# Substitutions in a nanobody against a DUF86 domain-containing protein

The target was a DUF86 domain-containing protein from Phaeodactylibacter xiamenensis.

Target sequence: MYEKKNFTYIMTILESIEKIFLYTESFEDPDRFFEANEQMNFNASQILLLVIGEEVKKIDNNLKEEHKGIPWPEISKLRNRIAHDYRSIDPNISFDIIKNYLPKLKSELVKMLDKVSFESALLIKTVNSNQYRHLKYLIDEEE

Starting nanobody, numbered sequentially: QVQLQESGGGLVQAGGSLRLSCAASGNIDSIYTAGWYRQAPGKEREFVAAIYGGGDTTYADSVKGRFTISRDNAKNTVYLQMNSLKPEDTAVYYCASLFDQYWGQGTQVTVSS

Backbone model:
Amino acid sequence: MYEKKNFTYIMTILESIEKIFLYTESFEDPDRFFEANEQMNFNASQILLLVIGEEVKKIDNNLKEEHKGIPWPEISKLRNRIAHDYRSIDPNISFDIIKNYLPKLKSELVKMLDKVSFESALLIKTVNSNQYRHLKYLIDEEE
Amino acid sequence: QVQLQESGGGLVQAGGSLRLSCAASGNIDSIYTAGWYRQAPGKEREFVAAIYGGGDTTYADSVKGRFTISRDNAKNTVYLQMNSLKPEDTAVYYCASLFDQYWGQGTQVTVSS
């Protein structure tokens, strides 16, 4: 079992993913996604992608080695692109990552939680909080 | 910095096949998750296909069953096999490194009727 600190990193990433899904669920087209609400949905999604890229760096390397299907170094590089070259972010690529890749990352992160040492009460308390309420599916699976 | 170079484009008859290649150089770790996009004259760039680090693939509805994306990690190359080509497939095809967001220069595919 991996150390409890990995719980915080994985939960932060999962919460970020669920919020991106909320911000993007009504769009089928990257141009509409980019243009909507004076770019509010696009900009909010990019900051959360930045959080994801930063948090994946913190996950235990041995735990990541057990999940080699995820391109951990590439995800980390996305953080740098957003932080240092924001004007170059392509809405077509971002939309593809969000719609077609983030569901796969979510699925693997859920599996990774099973390998992390934490009290069941902590998970229940966390997903019942306002910030993490969209992660309640994590306790439904444990039932 | 990653340099992406497409090749394999050309003129082909409807119903024919082409295989596009995208070779990466420079910071080569960036090609594991890659995609193909295309842009026809006077139109916006559109998604064609992507391959992700775990090997999963996605395709635009317009190319499903006809196009296959693949990757050779040893060669740092991504391929797009295009079968049963139609005149509406005529476009400049671009490969992209998805997480790094690097683009190739593009290769022209022209499908004549």
């Amino acid at each position: 079992m991996y150390e409890k600190k990995n719980f915080t990193y994985i939960m932060t990433i999962l919460e970020s993913i669920e919020k991106i899904f909320l911000y993007t669920e009504s769009f089928e087209d990257p141009d509409r996604f980019f243009e909507a609400n004076e770019q509010m949905n696009f900009n909010a999604s990019q900051i959360l992608l930045l959080v994801i890229g930063e948090e994946v760096k913190k996950i235990d390397n041995n735990l990541k080695e057990e999940h080699k299907g995820i391109p951990w170094p590439e995800i980390s590089k996305l953080r740098n692109r957003i932080a240092h070259d924001y004007r170059s972010i392509d809405p077509n690529i971002s939309f593809d990552i969000i719609k077609n890749y983030l569901p796969k990352l979510k699925s693997e992160l859920v599996k990774m939680l099973d390998k992390v040492s934490f009290e069941s009460a902590l998970l229940i308390k966390t997903v019942n909080s306002n910030q993490y309420r969209h992660l309640k599916y994590l306790i439904d699976e444990e039932e | 910095q990653v340099q992406l170079q497409e090749s394999g484009g050309g003129l082909v008859q409807a119903g024919g096949s082409l295989r596009l290649s995208c070779a990466a150089s420079g910071n080569i770790d960036s090609i594991y998750t890659a995609g193909w996009y295309r842009q026809a004259p006077g139109k916006e760039r559109e998604f064609v296909a992507a391959i992700y680090g775990g090997g999963d693939t996605t395709y635009a509805d317009s190319v499903k069953g006809r196009f296959t994306i693949s990757r050779d990690n040893a060669k740092n190359t991504v391929y797009l096999q295009m079968n049963s080509l139609k005149p509406e497939d005529t476009a400049v095809y671009y490969c992209a490194s998805l997480f790094d967001q690097y683009w190739g220069q593009g290769t022209q595919v022209t499908v004549s009727s």

All structures here, and all gains, losses and ties in binding, were computed rather than measured.

## Tyrosine 52 to leucine

Swapping tyrosine 52 for leucine left a weaker predicted binder than the starting design. Both side chains rested against the target's Tyr101 from CDR2, but only tyrosine hydrogen-bonded to its Asp96. Losing that hydroxyl probably explained the decline.

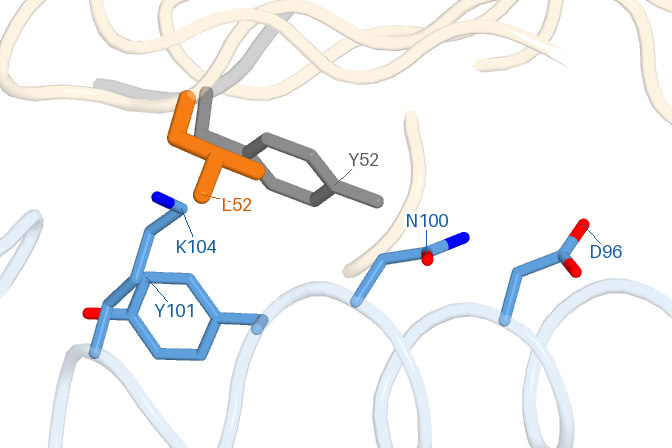
Tyrosine 52 to leucine near target Asp96 and Tyr101, with the old side chain gray, the new one orange and target residues blue. These views use one predicted model apiece and draw its polar contacts as dashes; the discussion ignores those that don't recur across predictions.

## Tyrosine 32 to arginine

Changing tyrosine 32 to arginine in CDR1 was roughly neutral for predicted binding. Arginine kept the contact with the target's Glu74, added a backbone hydrogen bond to it and reached Pro71. Despite the opposite charges, no salt bridge appeared.

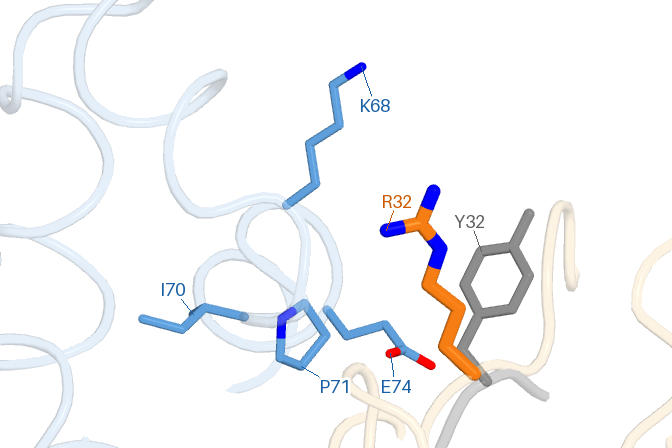
Tyrosine 32 to arginine near target Pro71 and Glu74.

## Phenylalanine 99 to leucine

The phenylalanine 99 to leucine variant was expected to bind less tightly than the best design so far. In CDR3, the ring had nestled among the target's Glu74, Ile75, Leu78, Ile97 and Tyr101. The variant could not be placed reliably, perhaps because leucine was too small for this largely hydrophobic pocket.

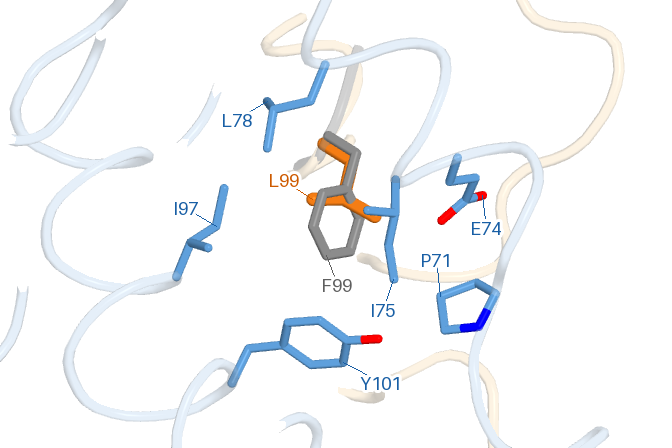
Phenylalanine 99 to leucine among target Ile75, Leu78, Ile97 and Tyr101.

## Alanine 50 to aspartate and aspartate 100 to proline

With alanine 50 changed to aspartate and aspartate 100 to proline, the modelled binder seemed far weaker, and its position became uncertain. Ala50 had grazed the target's Asp96, which could repel another carboxylate. Asp100 had touched the target's Lys77 and made a backbone hydrogen bond to Arg81, which proline might disturb. Either substitution could have been responsible.

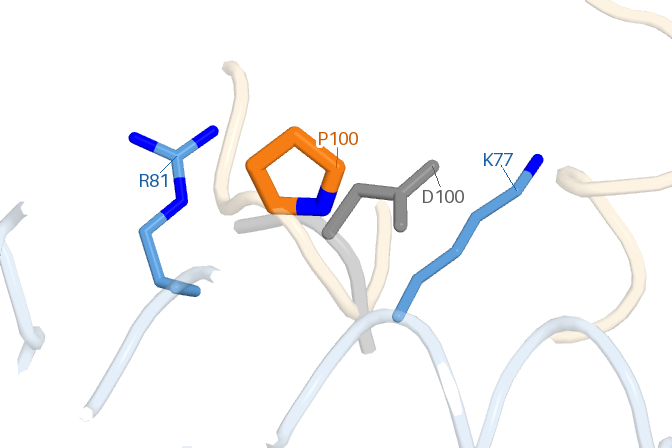
Aspartate 100 to proline near target Lys77 and Arg81, with the variant overlaid on the earlier pose.

## Phenylalanine 99 to aspartate and glutamine 101 to tryptophan

In silico, changing phenylalanine 99 to aspartate and glutamine 101 to tryptophan lowered affinity sharply, leaving no dependable arrangement. Gln101 had lain against the target's Ile89 and Ile93 and hydrogen-bonded to the Asp90 backbone. Burying a charge in the pocket that held Phe99 was probably costly, but tryptophan's share remained unknown.

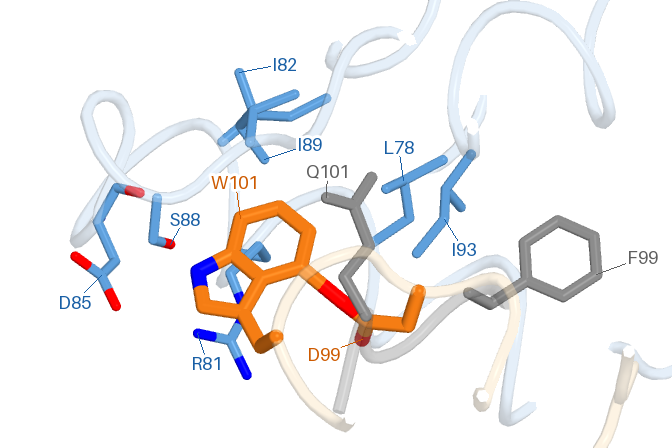
Phenylalanine 99 to aspartate and glutamine 101 to tryptophan, overlaid on the earlier pose, near target Leu78, Arg81, Ile89 and Ile93.

## Leucine 98 to arginine

Replacing leucine 98 with arginine gave a much weaker predicted binder with no settled orientation. Leucine had leaned on the target's Ile93, a nonpolar surface likely ill-suited to a long, charged side chain.

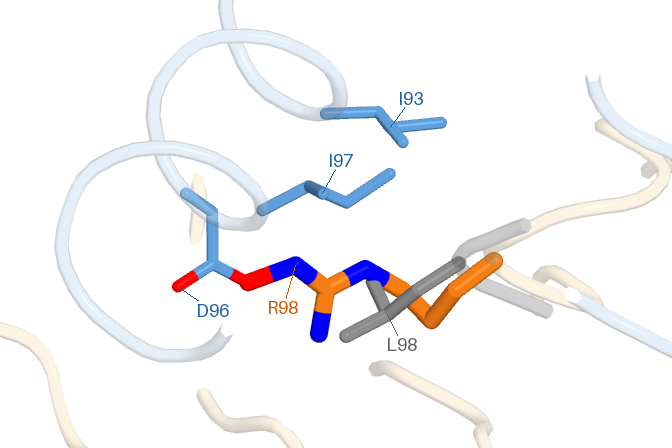
Leucine 98 to arginine near target Ile93, Asp96 and Ile97.

## Glutamine 101 to proline

Glutamine 101 to proline was strongly destabilizing for the computed complex, whose geometry became unclear. Proline could not supply glutamine's side-chain hydrogen bond to the target's Asp90 backbone, and it may also have bent CDR3.

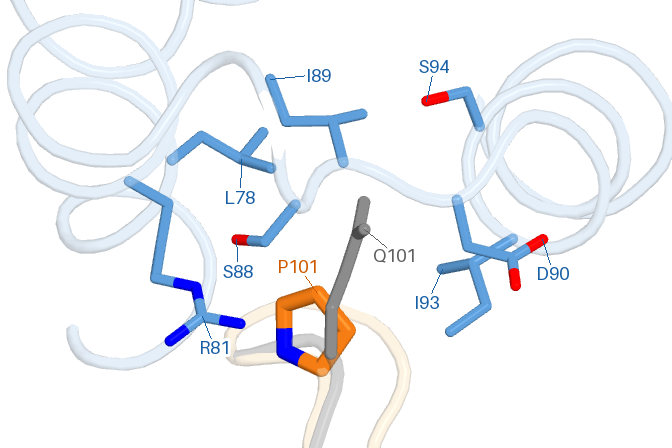
Glutamine 101 to proline near target Ile89, Asp90 and Ile93.

## Aspartate 56 to glycine and phenylalanine 99 to leucine

The variant combining aspartate 56 to glycine with phenylalanine 99 to leucine was expected to bind far less tightly. It had no reliable placement. The drop exceeded that for Leu99 alone, suggesting a further cost from removing the CDR2 side chain that had touched the target's Lys104.

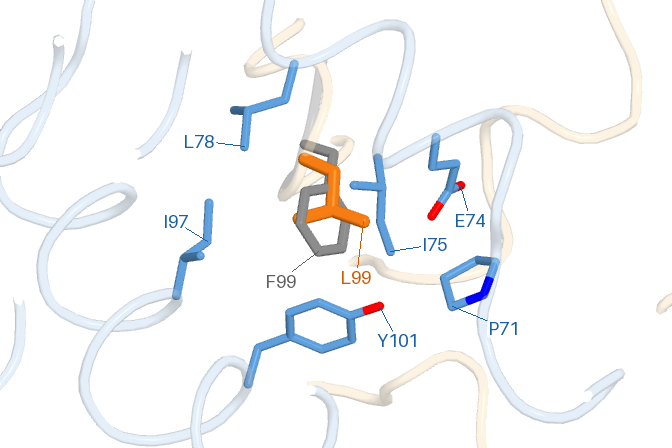
Phenylalanine 99 to leucine among target Glu74, Ile75, Leu78 and Ile97.

## Aspartate 29 to threonine

With aspartate 29 changed to threonine, the modelled nanobody seemed no different as a binder. This CDR1 aspartate had only brushed the target's Lys77, and threonine made no lasting contact, so there was apparently little to lose.

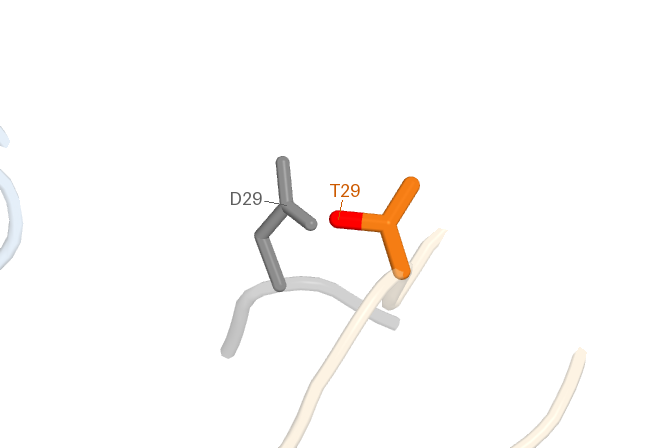
Aspartate 29 to threonine, with the old binder overlaid on the new pose and no target residue close enough to draw.

## Threonine 33 to serine

Threonine 33 to serine raised computed affinity greatly, and this became the best design so far. Both residues hydrogen-bonded to the target's Glu74 through backbone and side chain, while the binder's Leu98 eased away from target Ile93. These contacts did not explain the gain, though shedding a methyl group may have let CDR1 sit more comfortably.

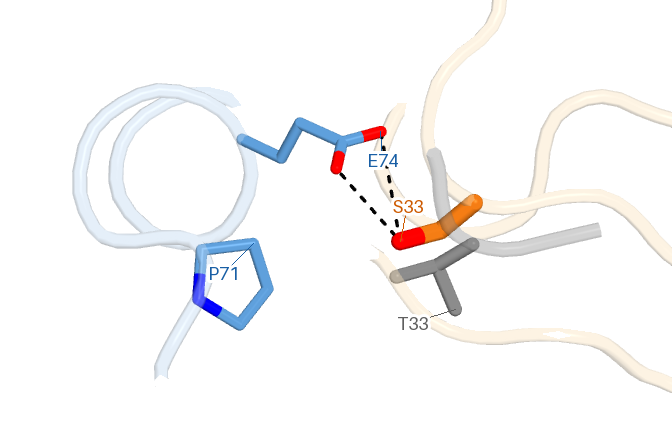
Threonine 33 to serine near target Pro71 and Glu74.

## Leucine 98 to valine and glutamine 101 to tyrosine

Swapping leucine 98 for valine and glutamine 101 for tyrosine made the Ser33 design a stronger predicted binder, and both were carried forward. Valine settled against the target's Ile97, which leucine had only skimmed. Tyrosine gave up glutamine's hydrogen bonds to target Arg81 and Asp90 but kept one to Ser94, and extended the packing from Ile89 and Ile93 to Leu78 and Ile97. Fuller hydrophobic coverage plausibly helped, although neither substitution was tested alone.

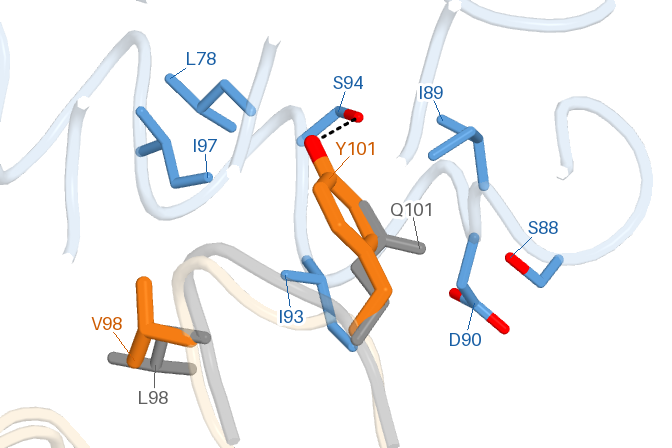
Leucine 98 to valine and glutamine 101 to tyrosine near target Leu78, Ile93, Ser94 and Ile97.

## Aspartate 100 to glutamate and tyrosine 101 to valine

Together, aspartate 100 to glutamate and tyrosine 101 to valine were very unfavorable for predicted binding. Glutamate preserved aspartate's interactions, including a salt bridge to the target's Lys77. Valine contacted only target Arg81, abandoning the hydrophobic patch and Ser94. That made it the likelier cause, though the pair was not separated.

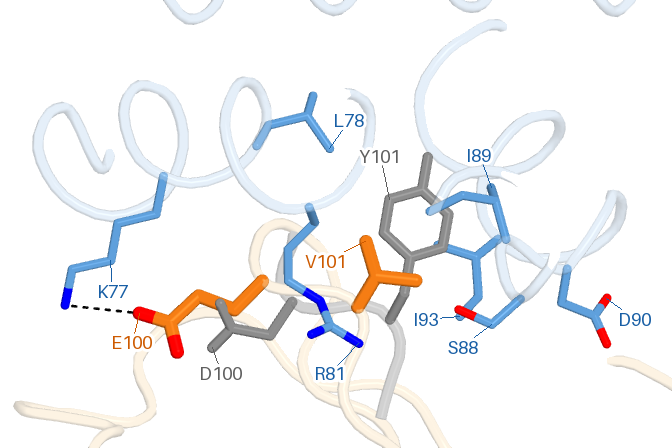
Aspartate 100 to glutamate and tyrosine 101 to valine near target Lys77, Arg81, Ile89 and Ile93.

## Valine 98 to tyrosine

The valine 98 to tyrosine variant was expected to bind much less tightly than the best design so far. Tyrosine still touched the target's Ile97, but framework Tyr37 lost its hold on target Asn92 and hydrogen-bonded to Asp96 instead. The bulky ring may have pushed the surfaces out of alignment.

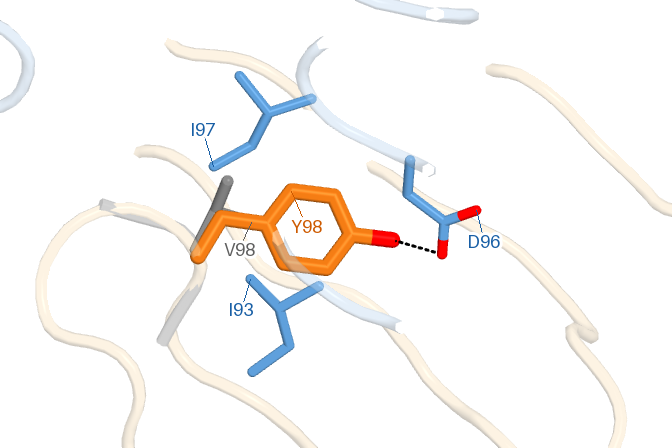
Valine 98 to tyrosine near target Ile93, Asp96 and Ile97.

## Tyrosine 32 to aspartate

Modelled with tyrosine 32 changed to aspartate, the nanobody seemed an equally good binder, and tyrosine stayed. Aspartate placed a like charge beside the target's Glu74 but gained a backbone hydrogen bond to it. As arginine had also been neutral, side-chain identity appeared to matter little here.

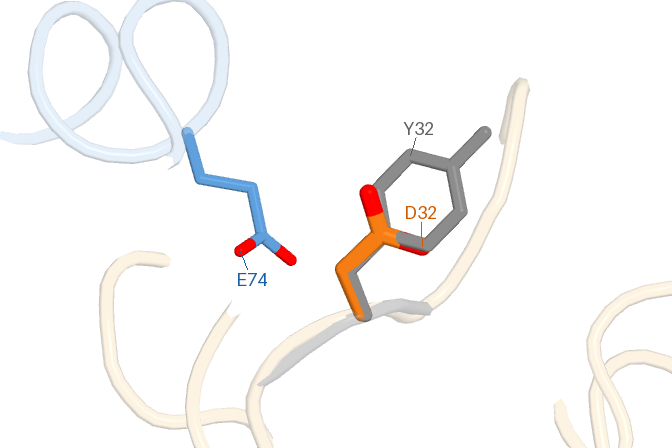
Tyrosine 32 to aspartate beside target Glu74.

## Aspartate 56 to tyrosine

In silico, aspartate 56 to tyrosine lowered affinity. The ring touched the target's Tyr101 as well as Lys104, but the binder's Tyr52 no longer packed against target Asp96. As with glycine, removing a negative charge near Lys104 may have hurt.

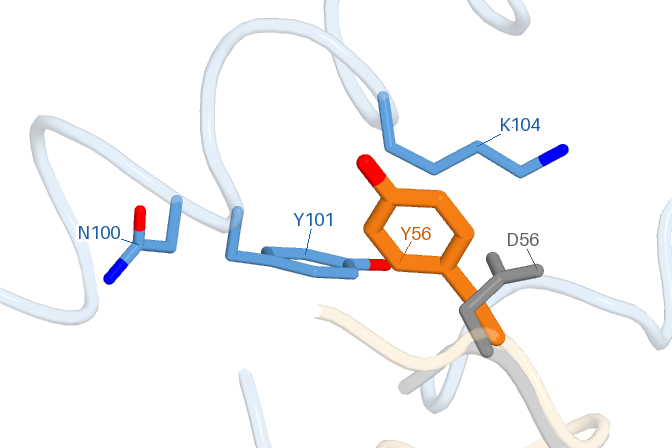
Aspartate 56 to tyrosine near target Tyr101 and Lys104.

## Serine 97 to tyrosine

Exchanging serine 97 for tyrosine produced a weaker predicted binder. This CDR3 serine had scarcely reached the target's Ile93, and tyrosine found no stable partner. The binder's Tyr32 and Tyr52 lost packing against target Glu74 and Asp96, respectively, suggesting that the added bulk disturbed the other loops.

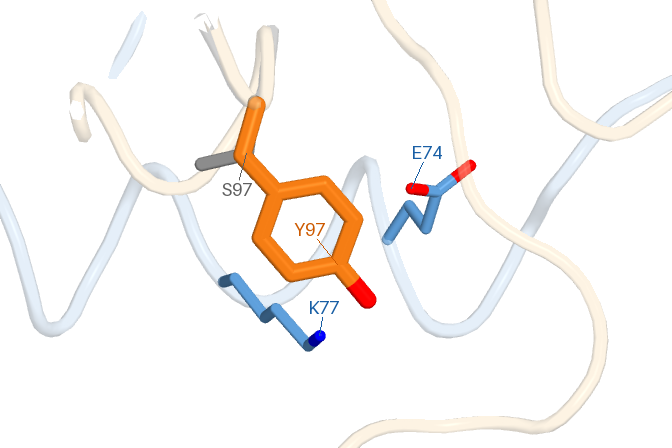
Serine 97 to tyrosine near target Glu74 and Lys77.

## Aspartate 100 to threonine

Aspartate 100 to threonine strengthened predicted binding and was retained. Threonine lost the salt bridge to the target's Lys77 but still lay against that lysine and kept the backbone hydrogen bond to Arg81. The charge was evidently dispensable, although the contacts did not reveal why threonine did better.

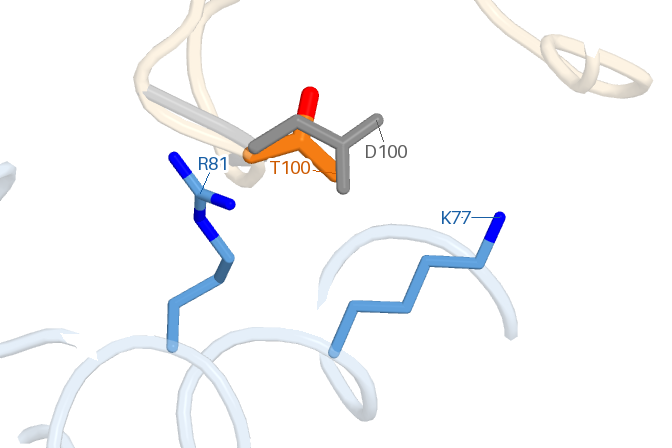
Aspartate 100 to threonine near target Lys77 and Arg81.

## The final design and what this target wants

The best design overall carried Ser33, Val98, Thr100 and Tyr101. It had a confidently modelled interface and was predicted to bind far better than the starting nanobody.

Final sequence: QVQLQESGGGLVQAGGSLRLSCAASGNIDSIYSAGWYRQAPGKEREFVAAIYGGGDTTYADSVKGRFTISRDNAKNTVYLQMNSLKPEDTAVYYCASVFTYYWGQGTQVTVSS

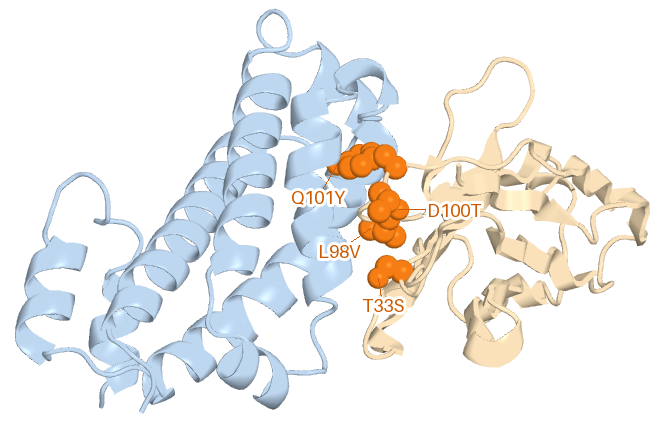
The final complex, with the target pale blue, the binder pale orange and side chains that differ from the start as orange spheres.

The predictions favored a CDR3 that covered the hydrophobic surface of the target's helices. Binder position 99 needed a large nonpolar ring for the pocket around target Ile75, Leu78 and Ile97. The best designs paired a compact valine at 98 with a tyrosine at 101 that spanned the hydrophobic patch and hydrogen-bonded to target Ser94. At 100, threonine was preferred to aspartate.

Around this core, the predictions favored serine at binder position 33 for target Glu74, tyrosine at 52 for target Asp96, and aspartate at 56. Framework Tyr37, Phe47 and Trp103 also made contact but were never varied, while positions 29 and 32 tolerated the substitutions tried.

The changes to avoid, by these predictions, were bulky side chains at binder positions 97 and 98, smaller ones at 99, proline at 101 and probably any charge driven into the hydrophobic patch.